Mutations in a helical minibinder modelled against a bacterial 4VR domain

The starting design was an 83-residue minibinder whose three helices lay against a mostly helical surface of its target, a bacterial 4-vinyl reductase (4VR) domain-containing protein. All structures and binding effects described here came from computed models of the interface, and none was measured.

Target sequence: MVDVDILLIAFVDTIEGVKNLIGERGAGAVLRDAGRHSGPKLLESLIGKLPEEVDKDTALRRTVAILKELGFADEINYEDNRIVIKNDVFTEAVREDVNVQTPVVYFLAGLVEGFVQFMSNDKVVLKPVKAQKGYVELEVNP

Starting design: DRRRRLRRLLRMLRNRKTAKRIISTFFNSLIHAVLDYARNSGGSDSEATAIEIERKLGRYFGRQVRDAAEARADDDDDDDDDD

The binder's first helix paired arginines with target Asp5 and Asp13 and rested leucines on target Val89. Its second helix ran along a hydrophobic stretch, setting Phe26 among target Phe11, Leu42, Phe90, Phe107 and Leu111, and Leu30 against target Phe11, Ile15 and Val18. The third helix covered the target's first helix, from Ile6 to Leu21. Each design below was made from, and compared with, the best one so far, called the parent. Mutated positions always belong to the binder.

The first design changed arginine 14 to proline, isoleucine 23 to threonine and leucine 57 to serine. Arg14 had formed a salt bridge with target Glu69, Ile23 had touched target Leu7 and Leu8, and Leu57 had lain on target Val18 and Leu21. The modelled interaction got weaker, and the parent was kept. Pro14 made no stable contact, Thr23 retained only Leu7, and Ser57 hardly reached the target. Either the lost salt bridge or the polar groups placed on hydrophobic surface could have been responsible.

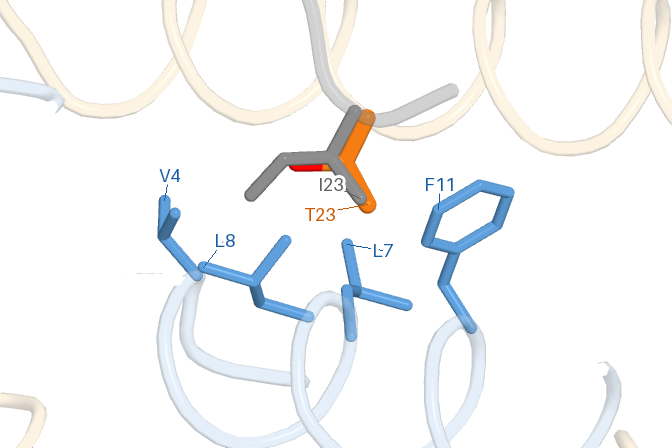
Isoleucine 23 to threonine near target Val4, Leu7, Leu8 and Phe11, with the old side chain in gray, the new one in orange and target residues in blue. Throughout, dashed lines are the polar contacts of just the one model drawn; the text goes by what most predictions agree on, which may be fewer bonds.

Leucine 57 to alanine was then tried alone, shortening the side chain that covered target Val18 and Leu21. Predicted binding was essentially unchanged, so the parent stayed. Ala57 only grazed target Thr14, but binder Ile53 now met target Leu21, which may have made up for the loss.

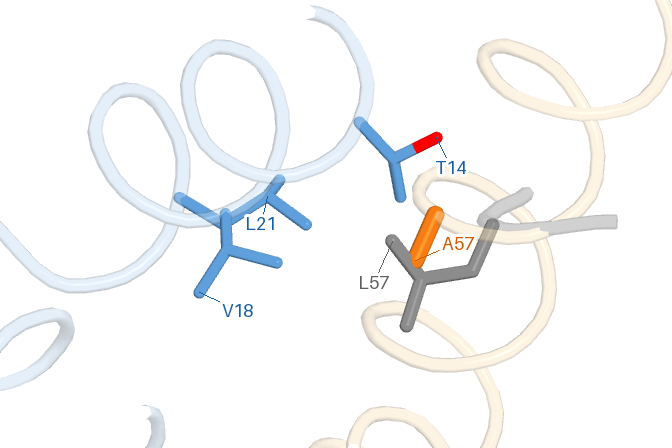
Leucine 57 to alanine beside target Thr14, Val18 and Leu21.

The next design combined leucine 9 to phenylalanine, tyrosine 60 to leucine and glutamine 64 to serine. Leu9 had touched target Val89 and Glu92. Tyr60 had lain on target Asp13 and Thr14, hydrogen bonding to the Asp13 backbone, and Gln64 had contacted target Ala10 and Asp13. This design far outperformed the parent in silico and replaced it. Phe9 stayed on Val89, Leu60 made only light contact, and Ser64 added a hydrogen bond to Asp13. Binder Arg5 also gained a hydrogen bond to the backbone of target Glu92, and binder Arg8 a salt bridge with target Asp74. The new polar contacts may have helped, although no one mutation could be credited.

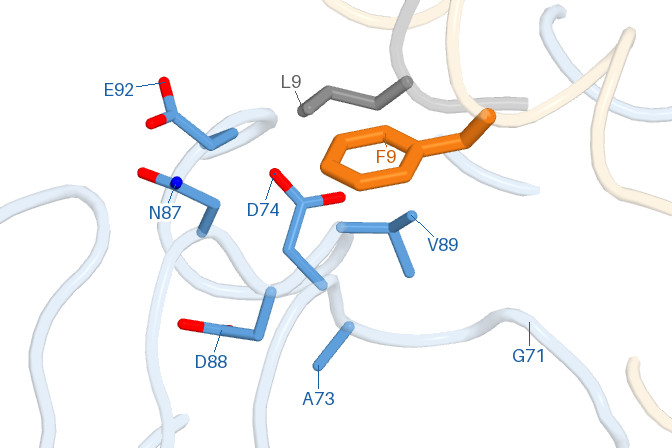
Leucine 9 to phenylalanine near target Ala73, Asn87, Val89 and Glu92.

Position 9 was changed again, from phenylalanine 9 to threonine, removing a ring that had rested only on target Val89. By the model, the result was more likely to bind, and it became the parent. Thr9 touched target Phe72, Ala73 and Val89 and formed a hydrogen bond to the backbone of target Asn87. Threonine offers a methyl and a hydroxyl in little space, which probably suited this mix of nonpolar side chains and accessible loop backbone.

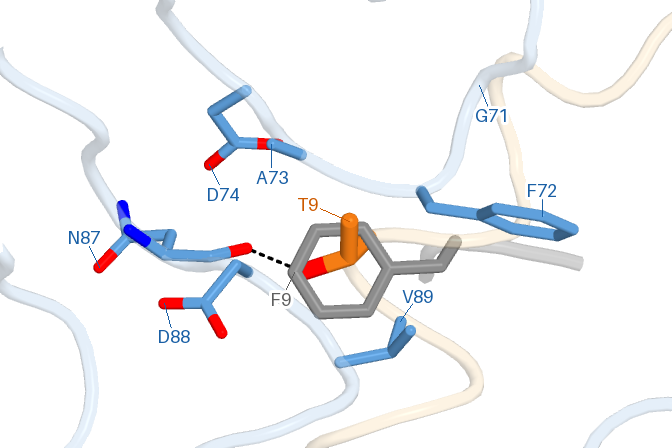
Phenylalanine 9 to threonine among target Phe72, Ala73, Asn87 and Val89.

Arginine 5 to asparagine, isoleucine 23 to phenylalanine and leucine 60 to threonine followed together. Arg5 had held target Glu92 through a salt bridge and a backbone hydrogen bond, Ile23 had met target Leu7 and Leu8, and Leu60 had touched target Asp13. The modelled interaction became much weaker, and the design was dropped. Asn5 had no lasting contact and Thr60 very little, while Phe23 kept its partners and added target Val4. Losing the hold on Glu92 was a plausible cause, as was crowding by the new ring.

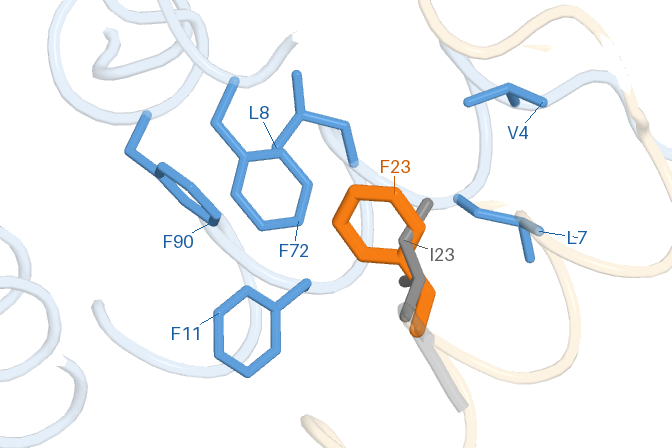
Isoleucine 23 to phenylalanine near target Val4, Leu7, Leu8 and Phe11.

Leucine 13 to glycine removed the side chain of a loop residue that had touched target Val4 and Gly71. The design underperformed in silico and was set aside. Gly13 made no consistent contact, and binder Arg16 also came off target Val4. The leucine probably sealed a small hydrophobic patch, and glycine may also have loosened the loop between the first two helices.

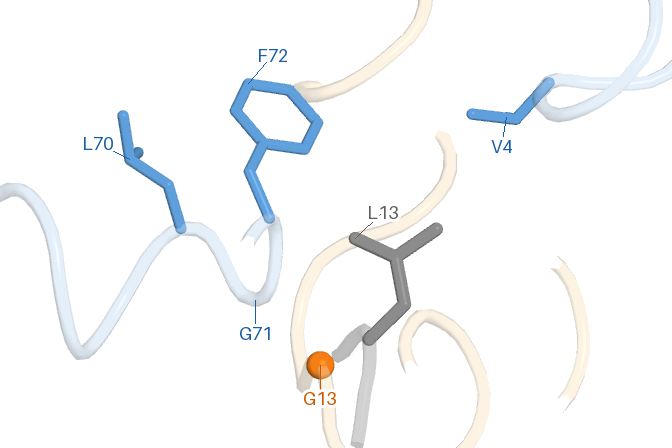
Leucine 13 to glycine near target Val4, Leu70, Gly71 and Phe72.

Lysine 20 to arginine altered a residue that had hydrogen bonded to the backbone of target Val2 and lain along target Asp3, Val4 and Leu7. The model found little difference, and lysine was retained. Arg20 touched target Met1 and Leu7 without that hydrogen bond, while the salt bridge to target Asp3 passed from binder Arg16 to binder Arg3. The target's N-terminus seemed to accept either long, basic side chain.

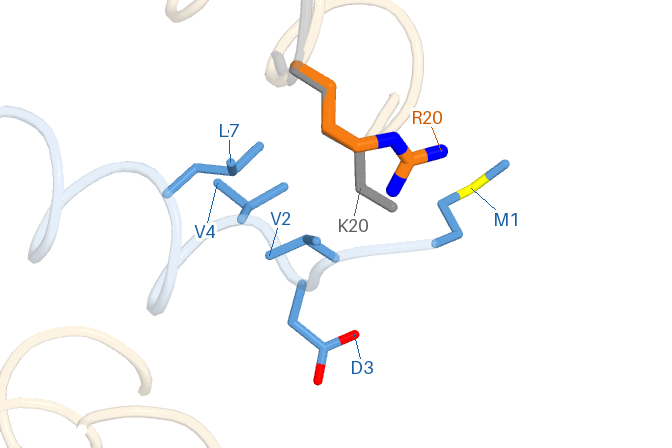
Lysine 20 to arginine beside target Met1, Val2, Asp3, Val4 and Leu7.

Another design carried leucine 6 to valine, phenylalanine 26 to methionine and serine 29 to glutamine. Leu6 had spanned target Asp5, Leu8, Ile9, Val89, Glu92 and Ala93, Phe26 had occupied the hydrophobic pocket around target Phe11, and Ser29 had hydrogen bonded to target Ser38. It performed about as well as the parent in silico and was not adopted. Val6 lost Leu8 and Ile9. Met26 still reached target Phe11, Leu42, Phe90 and Phe107, and Gln29 exchanged the hydrogen bond for contact with target His37, Ser38 and Lys41. A flexible hydrophobic chain could apparently stand in for the ring, though gains and losses may have cancelled.

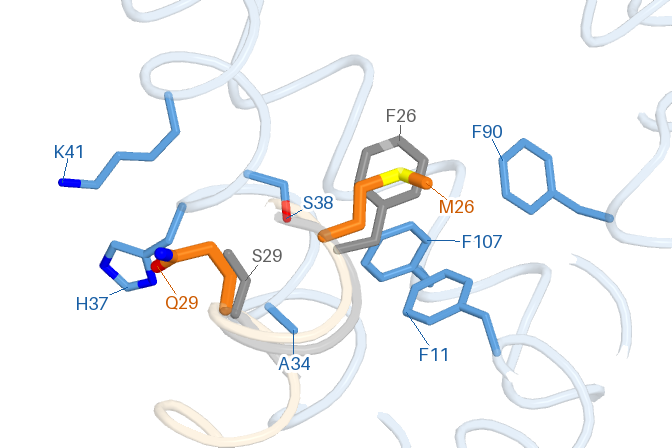
Phenylalanine 26 to methionine and serine 29 to glutamine near target Phe11, His37, Ser38, Lys41, Phe90 and Phe107.

Arginine 5 to threonine, arginine 7 to methionine and alanine 19 to glutamate were made as a set. The arginines had formed salt bridges with target Glu92 and Asp5, respectively, and Ala19 had sat against target Val4 and Phe72. The model judged this design less likely to bind, and the parent stood. Thr5 and Met7 had no settled partners, and Glu19 merely brushed Val4. Removing positive charge from an acidic surface and adding a carboxylate beside nonpolar residues could both have been costly.

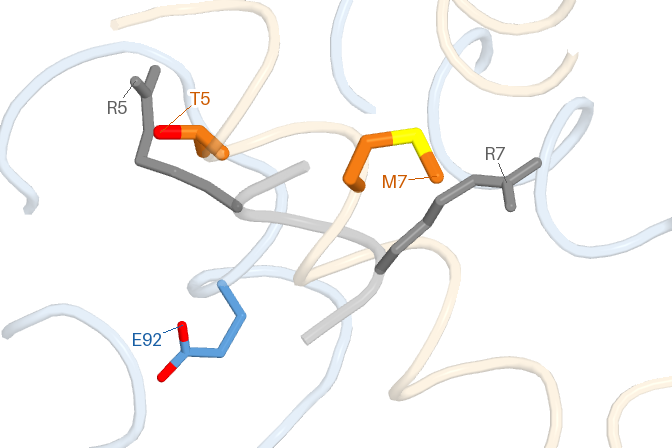
Arginine 5 to threonine and arginine 7 to methionine, with target Glu92 drawn and the old binder laid onto the new pose.

Leucine 10 to tyrosine and leucine 13 to tyrosine were paired with leucine 60 to lysine. Leu10 had nestled among target Val4, Asp5, Leu8, Phe72 and Val89, Leu13 had met target Val4 and Gly71, and Leu60 had touched target Asp13. Predicted binding fell sharply, and the mutations were discarded. Tyr10 lost Asp5 and Phe72, Tyr13 found no stable partner, and Lys60 touched target Asp13 and Gly17 without a salt bridge. Binder Thr9 and Ala19 also lost target Ala73 and Phe72, respectively, suggesting that the rings were too bulky for this corner.

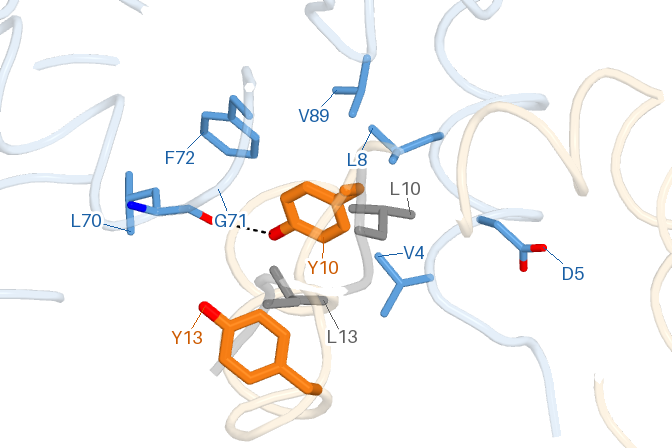
Leucine 10 to tyrosine and leucine 13 to tyrosine near target Val4, Leu8, Gly71, Phe72 and Val89.

Isoleucine 23 to valine trimmed one carbon from the side chain lying on target Leu7 and Leu8. The modelled interaction held about level, and the parent remained. Val23 kept both partners, although several binder neighbours lost touch with target Val4. A branched aliphatic residue of either size seemed sufficient.

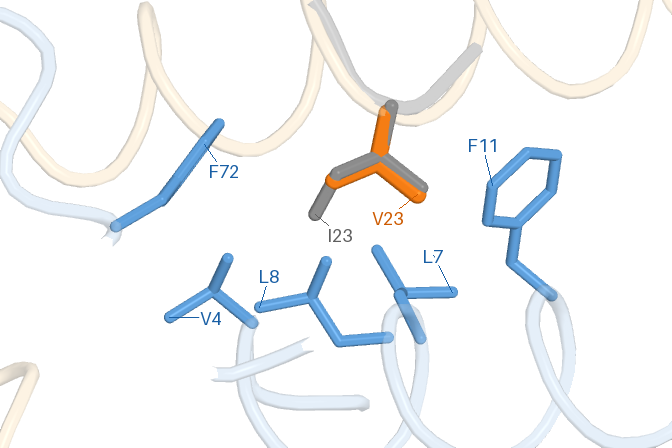
Isoleucine 23 to valine near target Val4, Leu7, Leu8 and Phe11.

Tyrosine 37 to arginine replaced a ring that had covered target Ile22, Gly26 and Val30. By the model, binding was about as likely as before, and tyrosine was kept. Arg37 touched only Val30, while binder Ser29 and His32 picked up target His37. The ring, at one end of the interface, may have contributed little, or the new contacts may have offset its loss.

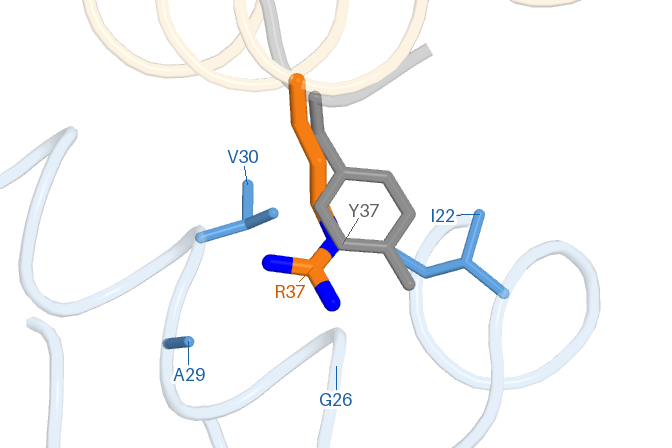
Tyrosine 37 to arginine near target Ile22, Gly26, Ala29 and Val30.

A further design introduced arginine 16 to tyrosine, phenylalanine 26 to leucine and valine 65 to phenylalanine. Arg16 had made a salt bridge with target Asp3 and touched target Val4, Phe26 had filled the hydrophobic pocket, and Val65 had met target Val2 and Ile6. It underperformed the parent in silico and was not carried forward. Tyr16 lay on target Met1 and Val4 without the salt bridge, and Phe65 added target Leu7 and Ala10. Leu26 lost target Ser38 and Leu111, but so had the tolerated Met26, so the pocket contacts alone did not explain the decline.

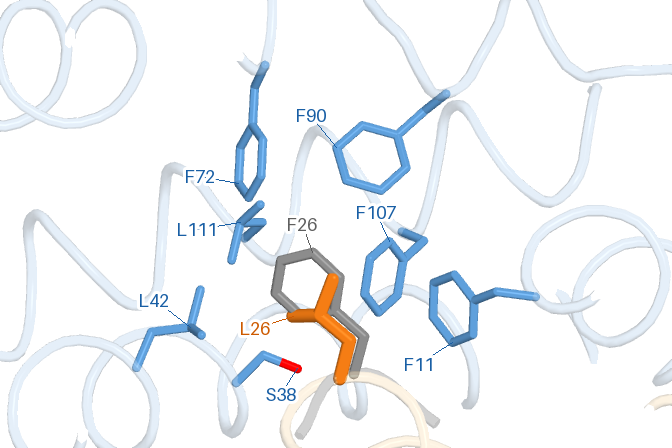
Phenylalanine 26 to leucine among target Phe11, Ser38, Leu42, Phe90, Phe107 and Leu111.

Leucine 6 to methionine was combined with isoleucine 53 to serine and leucine 57 to valine. Leu6 had bridged the target's Asp5–Ile9 and Val89–Ala93 segments, Ile53 had only skimmed target Leu21, and Leu57 had lain on target Thr14, Val18 and Leu21. The modelled interaction was far weaker, leaving the parent in place. Met6 lost only target Glu92, Ser53 remained marginal, and Val57 drew back from its partners. Binder Arg2, Arg3 and Arg5 also lost contacts. These modest changes did not readily account for so large a drop, though shrinking positions 53 and 57 together may have removed the compensation suggested by Ala57.

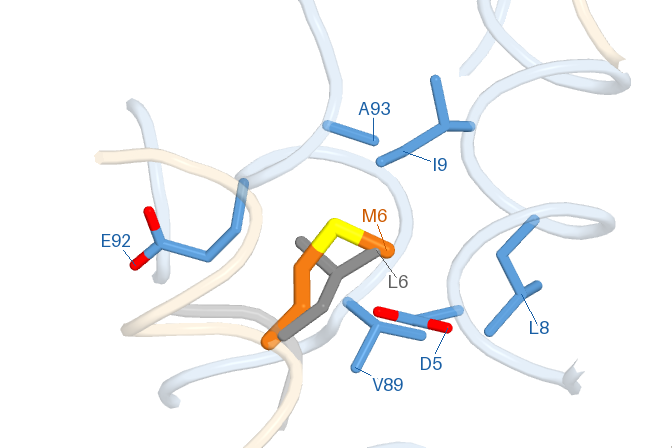
Leucine 6 to methionine near target Asp5, Leu8, Ile9, Val89, Glu92 and Ala93.

Serine 64 to asparagine changed a residue that had touched target Ala10 and hydrogen bonded to target Asp13. The prediction hardly moved, and serine stayed. Asn64 still touched both residues but directed its hydrogen bond to target Thr14. A small polar side chain could apparently use either partner.

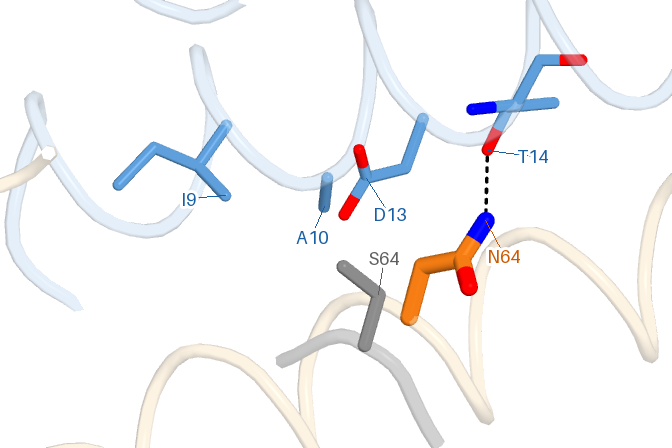
Serine 64 to asparagine beside target Ile9, Ala10, Asp13 and Thr14.

Arginine 3 to tyrosine, arginine 5 to glutamate and phenylalanine 26 to leucine came next. Arg3 had paired with target Asp5 and touched target Ile6 and Ile9, Arg5 had paired with target Glu92, and Phe26 had sat in the hydrophobic pocket. The model rated the design much less likely to bind, and it was rejected. Neither Tyr3 nor Glu5 kept a regular contact, Leu26 again fell short of target Ser38 and Leu111, and binder Arg7 lost its salt bridge to Asp5. The first helix had probably lost its charge match with the target, with Glu5 perhaps repelled by Glu92.

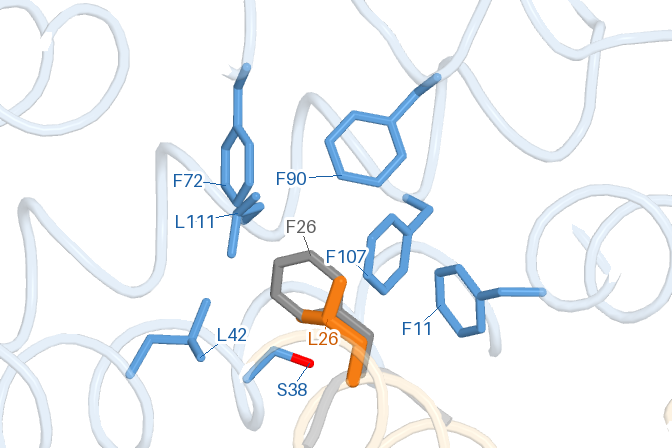
Phenylalanine 26 to leucine, shown with target Phe11, Leu42, Phe90, Phe107 and Leu111.

Leucine 13 to valine, lysine 20 to arginine and alanine 33 to glycine were also tested together. Leu13 had touched target Val4 and Gly71, Lys20 had bonded to the backbone of target Val2, and Ala33 had met target Asp33 and Ala34. This design roughly matched the parent in silico and did not replace it. Val13 contacted target Gly71 and Phe72, Arg20 again lay on target Met1 and Leu7, and Gly33 barely reached target Val30. Unlike glycine or tyrosine, valine at position 13 stayed in contact, consistent with a preference for a modest aliphatic side chain.

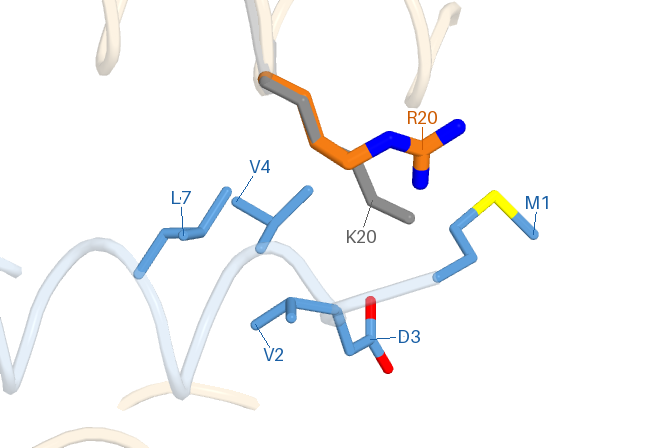
Lysine 20 to arginine, shown with target Met1, Val2, Asp3, Val4 and Leu7.

The best design overall was the one produced by phenylalanine 9 to threonine. Relative to the start, it carried leucine 9 to threonine, tyrosine 60 to leucine and glutamine 64 to serine. It far outperformed the starting design in silico, and its interface was predicted with confidence.

Best design: DRRRRLRRTLRMLRNRKTAKRIISTFFNSLIHAVLDYARNSGGSDSEATAIEIERKLGRLFGRSVRDAAEARADDDDDDDDDD

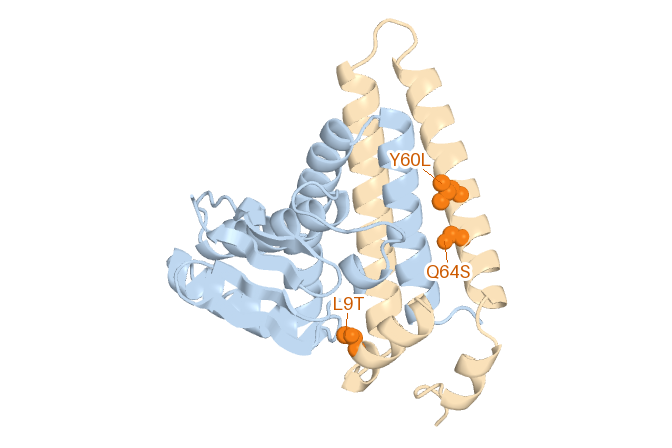
The whole final complex, with the target in pale blue, the binder in pale orange and the side chains that differ from the start as orange spheres.

Taken together, the predictions favored a hydrophobic second helix supported by a basic first helix. Binder position 26 suited phenylalanine, or possibly methionine, in the pocket lined by target Phe11, Leu42, Phe90 and Phe107, and position 23 suited isoleucine or valine against target Leu7 and Leu8. Leu30 made broad contact but was never varied. Near target Val4, Phe72 and Val89, the model favored aliphatic residues at binder positions 6, 10 and 13, and a small threonine at position 9 that could bond to the target's Asn87 backbone. The best design also kept binder arginines facing target Asp3, Asp5, Asp13 and Glu92, with Leu60 and a small polar residue at position 64 beside Asp13. Binder positions 20, 37 and 57 each tolerated a single substitution. The clearest thing to avoid was glycine at position 13. Replacing Arg5, putting leucine at 26, placing aromatic rings at 10, 13 or 23, and shrinking 53 and 57 together all occurred only in designs predicted to bind more weakly, although each came alongside other mutations.